# A nanobody interface with glutathione-dependent peroxiredoxin

The starting design was a 121-residue nanobody (VHH) modelled against the strands and neighbouring loops of a glutathione-dependent peroxiredoxin from Alphaproteobacteria. All structures and changes in binding were computed, not measured. Numbering is sequential along each chain and follows no antibody scheme.

Target sequence: MTISLGDTLPSVTLFTKNENEVQKFDLSKWSLNKKVVFFFVPGAFTQTCSKQHLPGFVSKRDEFAKKGVDAVACISVNDPHVMLAWGHQSGAIGKIEMLSDPKAEFATALGTVKDFGQPLGIRSKRCGFVTEGGLITYLHIEEPGELSGSSAIEMLAALSC

Starting design: QVQLVESGGGLVQAGDSLRLSCAASGLISRLDIMGWFRQAPGREREFVASIKLRTGTTYGTDSVKGRFAISRDNAKNTMYLQMNSLKPEDTAVYYCAAFETIGKTRLKVYWGQGTQVTVSS

Folding the sequences together gives this model.
């Protein structure tokens, strides 16, 4: 089933990495009592993700905070080592939570999992969503090749009422 | 233009029950979801429970599952939160919320003014 507005976040474990170790990340517990902006990318270091999508959120992080957003999280099927490295290269560390969904369990639970075939494999469609204590109050799943409603600009505008 | 009026809050002892009510008026035909949030002193507002108006599907945060039940009476345009086995940590201002879907991408929220629930040990 594809996730819809008004659904709550599924109970899943994601992964993150600090400078020392890979850590489990309990998404539903972490998002409790928070307003969180999420965006899912098909892959770290790929062109649109690295040149437009992630940089948009990095540059506008403070604007999201002014709208009451407690956290911004980037999610990809790439492993936590890749996500940490990409976060460093993109200036996202300390601004954007760089989260790994390496078996695509979260993407599968959302209904956004996609087989991109060779050479990319099983990944997620690009999407953006906002939660209020786990309740999904904004949701946009991109058509292939598009960056629109999941972009930082459009999600920030939507939060302005 | 949706107005939400909460009632049913009060002071109770741990283990007691309360039923909160939220009456909706105005352009209510556009609403897709109704729900309850709460805010304890010094804490951020948190989601409690919601109901999808077309399907009756309900959601509840883990801390209230099995104790709180959300329901509605379509004839009166009223939503309820039945709160059983109340604990001191349930003490908060409870806010009714209603949500209108905008352009298939987001929910516009309407808030009530809140009703105080205080649970003493």
């Amino acid at each position: 089933m594809t996730i819809s507005l008004g659904d709550t976040l599924p109970s899943v474990t994601l992964f993150t990495k600090n400078e020392n170790e890979v850590q489990k990340f309990d998404l539903s517990k972490w998002s409790l009592n928070k307003k969180v902006v999420f965006f899912f990318v098909p892959g770290a270091f790929t062109q649109t993700c690295s040149k437009q999508h992630l940089p948009g959120f990095v540059s506008k992080r403070d604007e999201f905070a002014k709208k009451g957003v407690d956290a911004v999280a980037c999610i990809s099927v790439n492993d936590p080592h890749v996500m940490l490295a990409w976060g460093h290269q993109s200036g996202a560390i300390g601004k954007i939570e760089m989260l790994s969904d390496p078996k695509a369990e979260f993407a599968t639970a959302l209904g956004t999992v996609k087989d991109f075939g060779q050479p990319l494999g099983i990944r997620s469609k690009r999407c953006g969503f906002v939660t209020e204590g786990g309740l999904i109050t904004y949701l946009h799943i991109e058509e292939p090749g598009e960056l629109s409603g999941s972009s930082a600009i459009e999600m920030l505008a939507a939060l302005s009422c | 233009q949706v107005q939400l009026v909460e009632s049913g809050g009060g002071l109770v002892q741990a283990g007691d029950s309360l039923r909160l009510s939220c009456a909706a008026s105005g352009l209510i035909s556009r609403l897709d979801i109704m729900g309850w949030f709460r805010q304890a002193p010094g804490r951020e507002r948190e989601f409690v429970a919601s109901i999808k108006l077309r399907t009756g599907t309900t959601y509840g945060t883990d801390s209230v599952k099995g104790r709180f039940a959300i329901s509605r009476d379509n004839a009166k345009n009223t939503m309820y939160l039945q709160m059983n086995s109340l604990k001191p940590e349930d003490t908060a201002v409870y806010y009714c919320a209603a949500f209108e879907t905008i352009g298939k991408t987001r929910l516009k929220v309407y808030w009530g003014q809140g009703t105080q629930v205080t649970v003493s040990s």

CDR3 lay along a target strand, with binder T105 and L107 forming backbone hydrogen bonds to target L139 and T137, respectively. Binder F99 rested on target L135, and binder R106 on target Y138 and A158. I33 of CDR1, with K52 and Y59 of CDR2, covered the target loop from G6 to T8, where K52 formed a salt bridge with target D7. Framework residues F37, E46 and F47 added contacts with target T8, N33, E132, G133 and L135, while binder E44 sat near the like-charged target D70.

## R106->Y/L107->T

In CDR3, R106 had touched target Y138 and A158, and L107 had touched target L5 and T137. The predicted binding outcome, with the starting design as the point of comparison, was a large loss. The mutant could not be placed reliably. Threonine is shorter and more polar than leucine and may have covered target L5 poorly, although the tyrosine could also have been responsible.

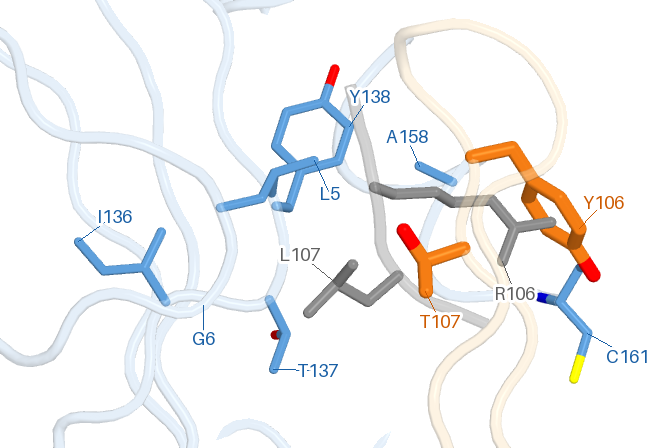
R106->Y/L107->T overlaid on the starting pose near target L5, T137, Y138 and A158, with old side chains gray, new ones orange and target residues blue. Each close-up shows one of several predicted models, with close polar atoms joined by dashes; the text follows the consensus of the predictions, so the two can differ.

## I102->V/T105->Y

In CDR3, I102 had no stable partner, while T105 lay against target Y138. Against the starting design, the computed outcome was negative for binding. Y105 kept that contact and the backbone bond to target L139, and also touched and hydrogen-bonded to target H140. These added contacts did not explain the decline.

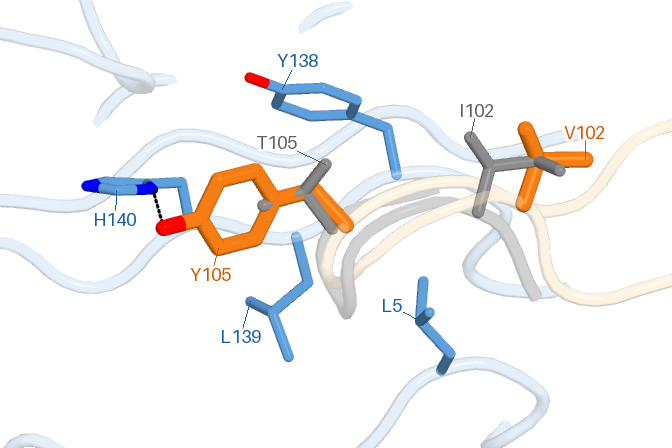
I102->V/T105->Y with target L5, Y138, L139 and H140.

## I33->T/L107->N

I33 of CDR1 had rested on target G6, and L107 of CDR3 on target L5 and T137. The predicted effect was strongly unfavorable for binding relative to the starting design. No dependable pose emerged. Both mutations exchanged hydrocarbon for polar groups, which are costly to bury without hydrogen-bond partners.

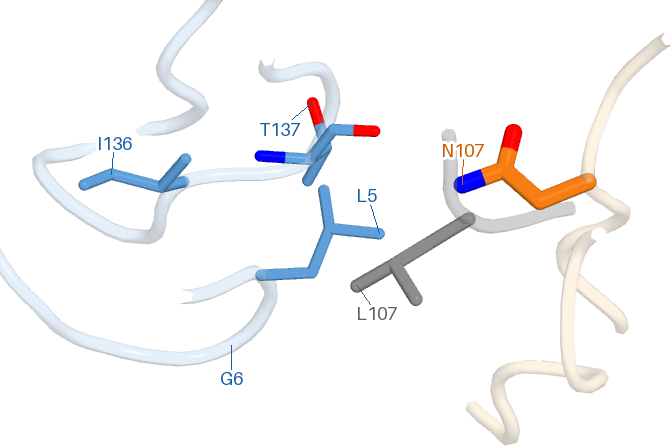
L107->N overlaid on the starting pose beside target L5, G6 and T137.

## Y59->H/F99->H/R106->L

Y59 of CDR2 had hydrogen-bonded to target D7 and touched T8; in CDR3, F99 had met target L135, and R106 target Y138 and A158. Compared with the starting design, the modelled result was a large loss of binding. The binder's position became uncertain. Histidine may have suited the nonpolar target L135 less well than phenylalanine, but the mutations could not be judged separately.

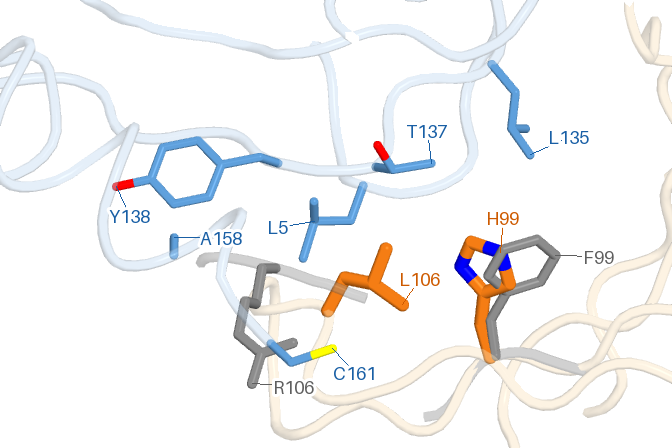
F99->H/R106->L overlaid on the starting pose near target L135, Y138 and A158.

## Y59->R/F99->V

This mutant replaced the binder's Y59 ring over target D7 and T8 and its F99 ring over target L135. Computed against the starting design, the outcome was strongly negative for binding. No convincing complex was obtained. Arginine could in principle have paired with target D7, but any such benefit apparently failed to offset removing both rings.

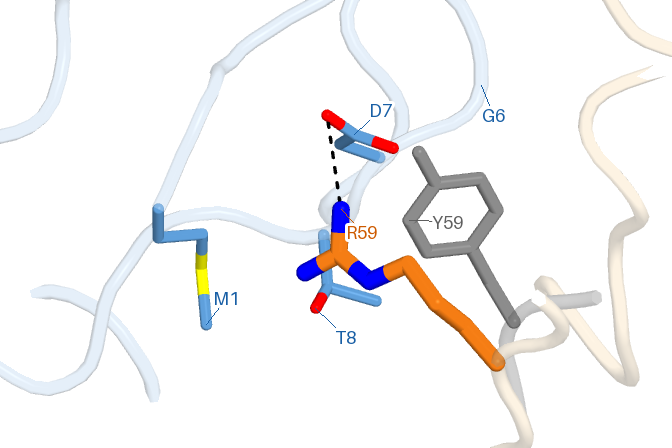
Y59->R with target M1, G6, D7 and T8.

## F99->Y/L107->M

In CDR3, F99 had contacted target L135, and L107 target L5 and T137. The expected effect on binding was highly unfavorable next to the starting design. Although both mutations were conservative, the mutant had no well-defined placement. This suggested that the patch was sensitive to an added hydroxyl, a more flexible chain, or both.

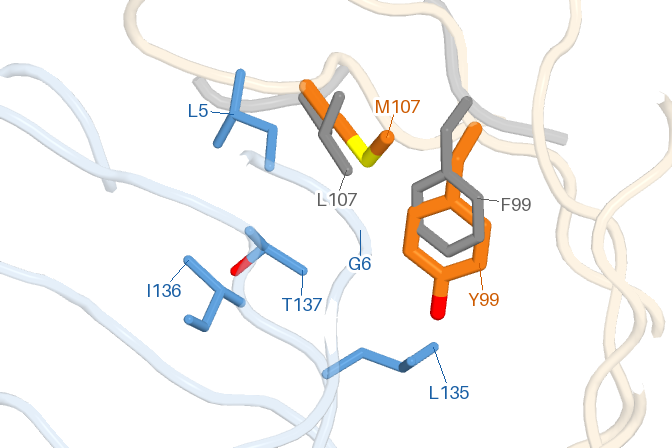
F99->Y/L107->M with target L5, L135 and T137.

## Y59->S/I102->V

Y59 of CDR2 had covered target D7 and T8, hydrogen-bonding to the former, while I102 of CDR3 had no lasting contact. Relative to the starting design, the predicted binding outcome was a large gain, and this mutant became the current lead.

S59 only grazed target T8, but the interface shifted. Framework F47 left target L135 for L32, gaining a backbone hydrogen bond there; binder F99 reached target T137, and binder K52 left target G6. Removing the bulky tyrosine may have let the framework settle more closely, although a contribution from V102 could not be excluded.

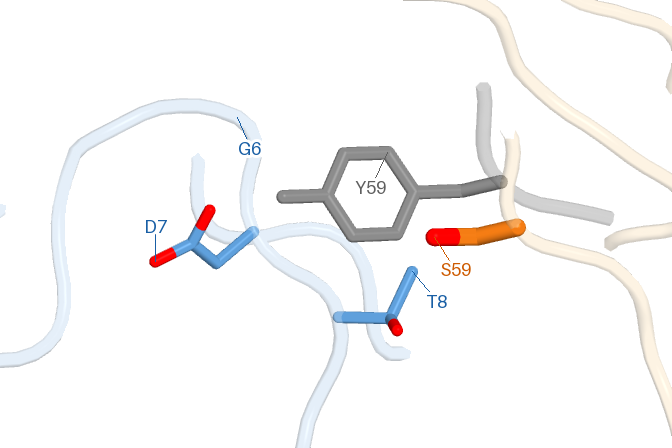
Y59->S with target G6, D7 and T8.

## T101->M/L107->N

In CDR3, T101 had no regular partner, whereas L107 lay on target L5 and T137. Against the current lead, the computed outcome was strongly negative for binding. The complex could not be modelled with confidence. As in the earlier N107 mutant, a polar amide beside target L5 was a plausible cause.

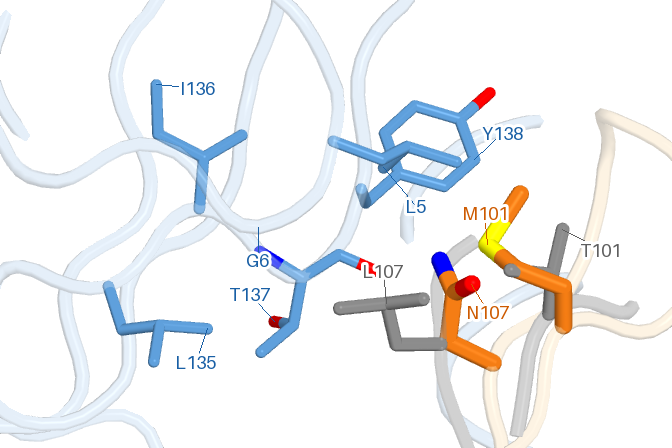
T101->M/L107->N overlaid on the lead's pose near target L5, L135 and T137.

## K104->V/R106->Y

K104 of CDR3 had brushed target L5, and R106 now lay against target Y138 and C161. The predicted effect was very unfavorable for binding compared with the current lead. V104 still only brushed L5, Y106 kept Y138 but lost C161, and framework F47 no longer rested on target L32. A rigid ring probably could not follow arginine's path to the target's C-terminus.

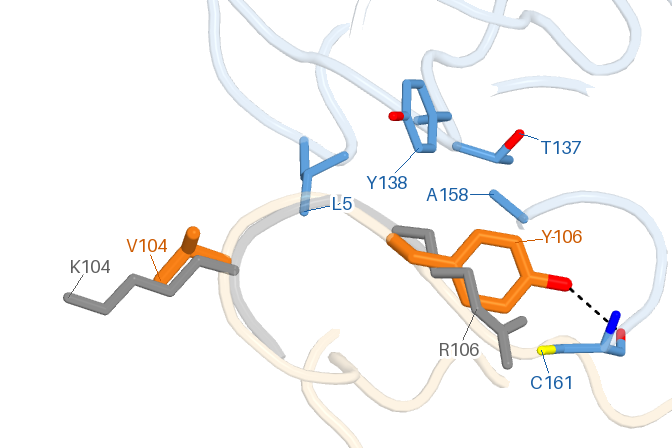
K104->V/R106->Y with target L5, Y138, A158 and C161.

## S59->H/R106->F

S59 of CDR2 had skimmed target T8, and R106 of CDR3 had spanned target Y138 and C161. With the current lead as reference, the modelled binding outcome was a large loss. H59 touched target D7 and T8, while F106 retained only Y138. Binder F47 slid from target L32 back to L135, and binder W111 lost target E132. Renewed bulk at position 59 may have undone the earlier shift, compounding the lost reach at 106.

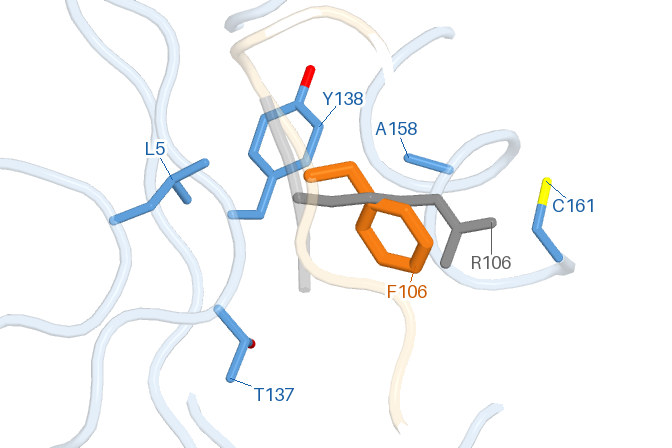
R106->F with target Y138, A158 and C161.

## F99->I/R106->V

In CDR3, F99 had covered target L135 and T137, and R106 target Y138 and C161. Computed against the current lead, the result was sharply negative for binding. No trustworthy pose was found. Both replacements were shorter and branched near the backbone, so they may have fallen short of these partners.

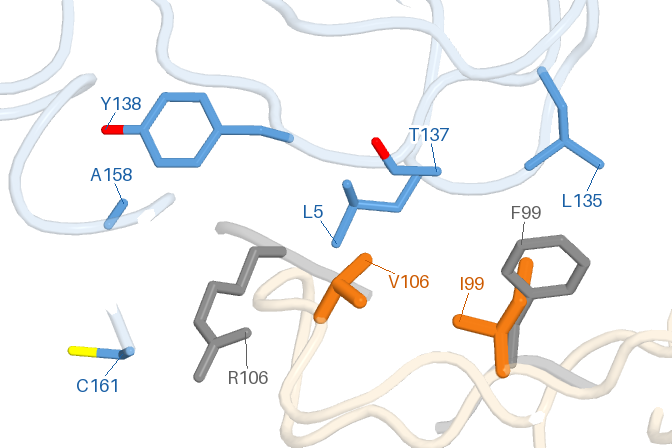
F99->I/R106->V overlaid on the lead's pose near target L135, T137, Y138 and C161.

## I33->V/T55->S

I33 of CDR1 had touched target G6, while T55 of CDR2 had no persistent contact. The predicted effect relative to the current lead was favorable for binding, and both mutations were carried forward. V33 kept G6, binder K52 regained it, and binder S59 now rested on and hydrogen-bonded to target T8. Trimming a methyl group at one or both sites may have let CDR2 approach this loop more closely.

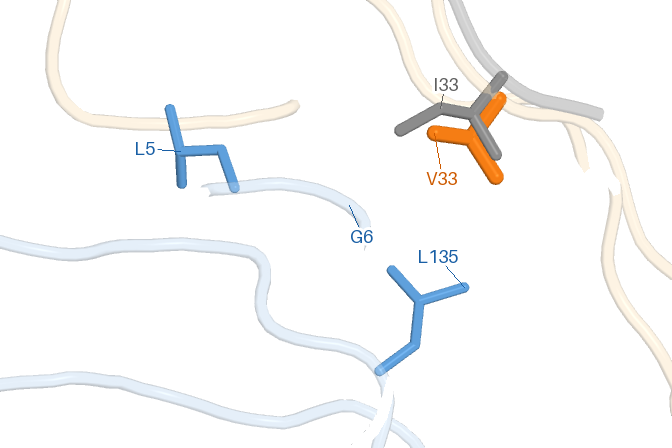
I33->V with target L5, G6 and L135.

## G103->N/T105->H/V109->R

In CDR3, G103 and V109 had lacked stable partners, while T105 touched target Y138 and paired with the backbone of L139. Compared with the current lead, the predicted binding outcome was a gain, and the mutant took over as lead.

N103 grazed target L5. H105 kept threonine's contacts, reached target H140 and added a hydrogen bond to the L139 backbone. R109 formed a salt bridge with target E132, which binder W111 ceased to touch. The charge pair and the added hydrogen bond were both plausible contributors. Reaching H140 was probably insufficient alone, since Y105 had also done so.

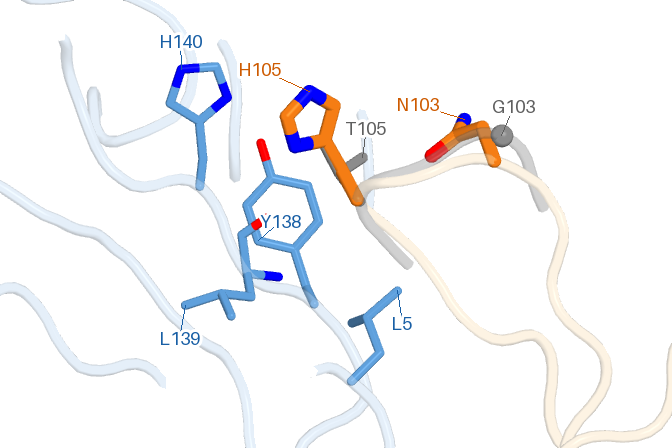
G103->N/T105->H with target L5, Y138, L139 and H140.

## S50->Y/S59->Y/R106->F

In CDR2, S50 had skimmed target T8 and L135, and S59 had hydrogen-bonded to T8. R106 of CDR3 now touched target Y138, A158 and C161, bonding to the C161 backbone. Against the current lead, the computed outcome was strongly negative for binding.

Y50 met target L135 and bonded to the target E132 backbone, but Y59 lacked the T8 bond and F106 kept only Y138. Binder V33, F37 and F47 lost target G6, E132 and T8, respectively, and binder R109 approached the like-charged target K35. The added rings probably displaced the binder.

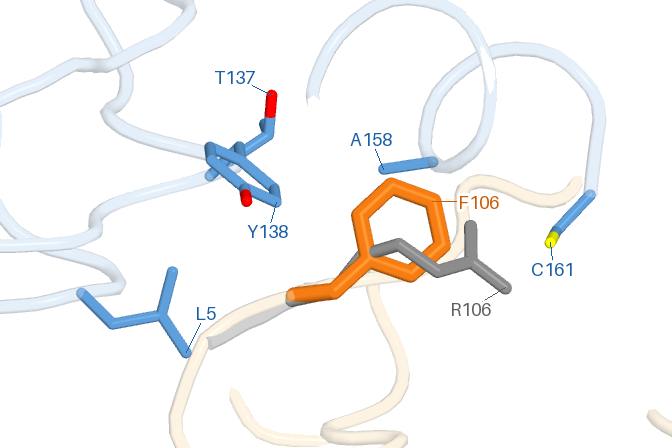
R106->F beside target T137, Y138, A158 and C161.

## F99->L/L107->Y

In CDR3, F99 had lain on target L135 and T137, and L107 on target L5 and T137. The expected effect on binding was strongly unfavorable relative to the current lead. Y107 preserved leucine's contacts, reached target G6 and bonded to the L5 backbone. L99 lost L135, which binder F37, F47 and S50 took up, while binder V33 lost G6 and S59 lost its bond to target T8. The tyrosine may have crowded the target loop, or the leucine may have left a gap.

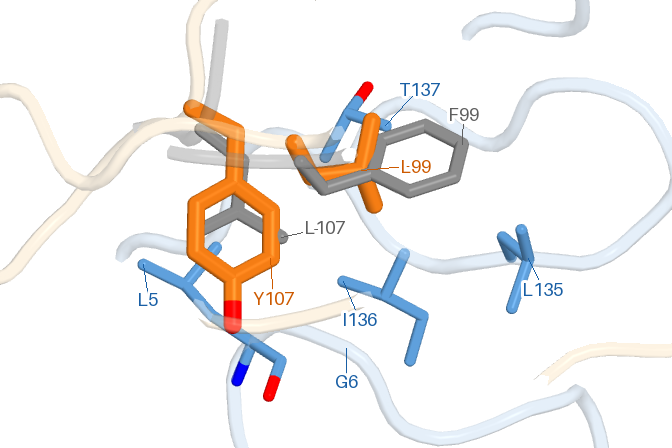
F99->L/L107->Y with target L5, G6, L135 and T137.

## F99->H/R106->L/R109->K

Within CDR3, F99 had contacted target L135 and T137, R106 target Y138, A158 and C161, and R109 target E132. With the current lead as reference, the modelled binding outcome was a loss. K109 preserved the salt bridge, whereas H99 kept only L135 and L106 only Y138. The reduced contact at positions 99 and 106 was therefore the likelier cause.

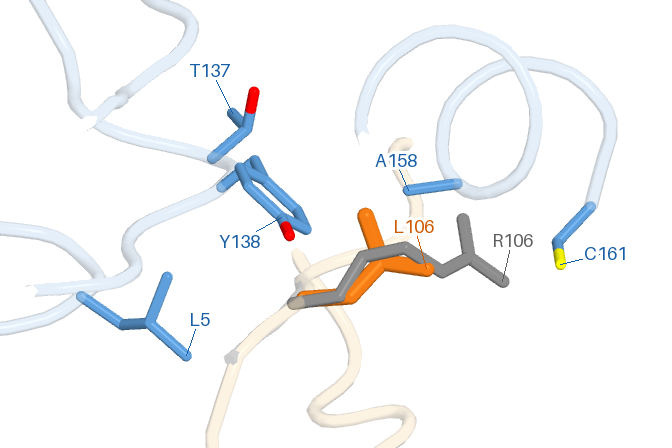
R106->L with target Y138, A158 and C161.

## V33->M/R106->N

V33 of CDR1 had rested on target G6, and R106 of CDR3 had stretched across target Y138 and A158 to C161. Computed against the current lead, the outcome was heavily negative for binding. M33 kept G6 and gained target L135, which binder F37, F47 and S50 also reached. N106 kept Y138 and bonded to the A158 backbone but lost C161. Asparagine was probably too short, and methionine may have shifted the pose.

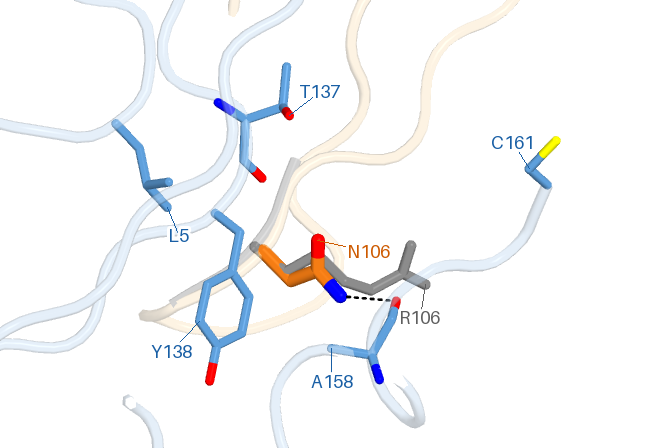
R106->N with target Y138, A158 and C161.

## K52->R/F99->I/L107->S

K52 of CDR2 had formed a hydrogen bond with target S4 and a salt bridge with D7, while F99 and L107 of CDR3 had together covered target L5, L135 and T137. The predicted effect was highly unfavorable for binding compared with the current lead. The mutant's placement was unresolved. Since arginine preserved the charge, lost nonpolar surface in CDR3 seemed the more likely explanation.

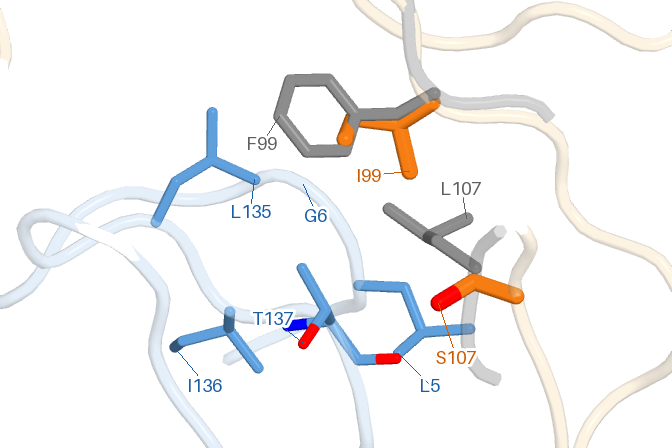
F99->I/L107->S overlaid on the lead's pose near target L5, L135 and T137.

## I33->V/T55->S/Y59->S/I102->V/G103->N/T105->H/V109->R

The best design overall carried these seven mutations. It had a confidently modelled interface and was predicted to bind far better than the starting design.

Final design: QVQLVESGGGLVQAGDSLRLSCAASGLISRLDVMGWFRQAPGREREFVASIKLRSGTTSGTDSVKGRFAISRDNAKNTMYLQMNSLKPEDTAVYYCAAFETVNKHRLKRYWGQGTQVTVSS

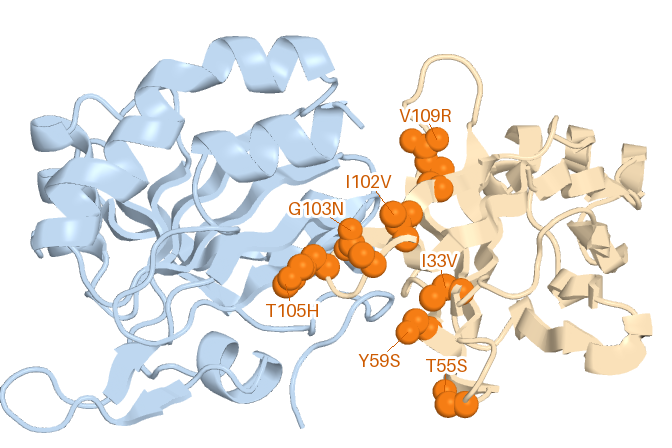
The whole final complex, with the target pale blue, the binder pale orange and side chains that differ from the start as orange spheres.

The predictions favored a CDR3 paired through its backbone with target T137 and L139 and carrying three particular side chains: phenylalanine at 99 over target L135 and T137, a long arginine at 106 reaching past target Y138 to C161, and leucine at 107 against target L5. Every mutant that altered any of them fared worse, though none was changed alone. Histidine at binder position 105 and a positive charge at 109, facing target E132, were favored as part of one combination.

Outside CDR3, the favored arrangement had a compact valine at 33 over target G6, lysine at 52 paired with target D7, a small serine at 59 bonded to target T8, and framework F47 against target L32. The predictions argued against bulky residues at binder position 59, rings or shorter chains at 106, polar residues at 107 and even conservative replacements at 99. Extra contacts alone did not ensure better predicted binding; the gains came from mutants that adjusted the surrounding fit while leaving F99, R106 and L107 intact.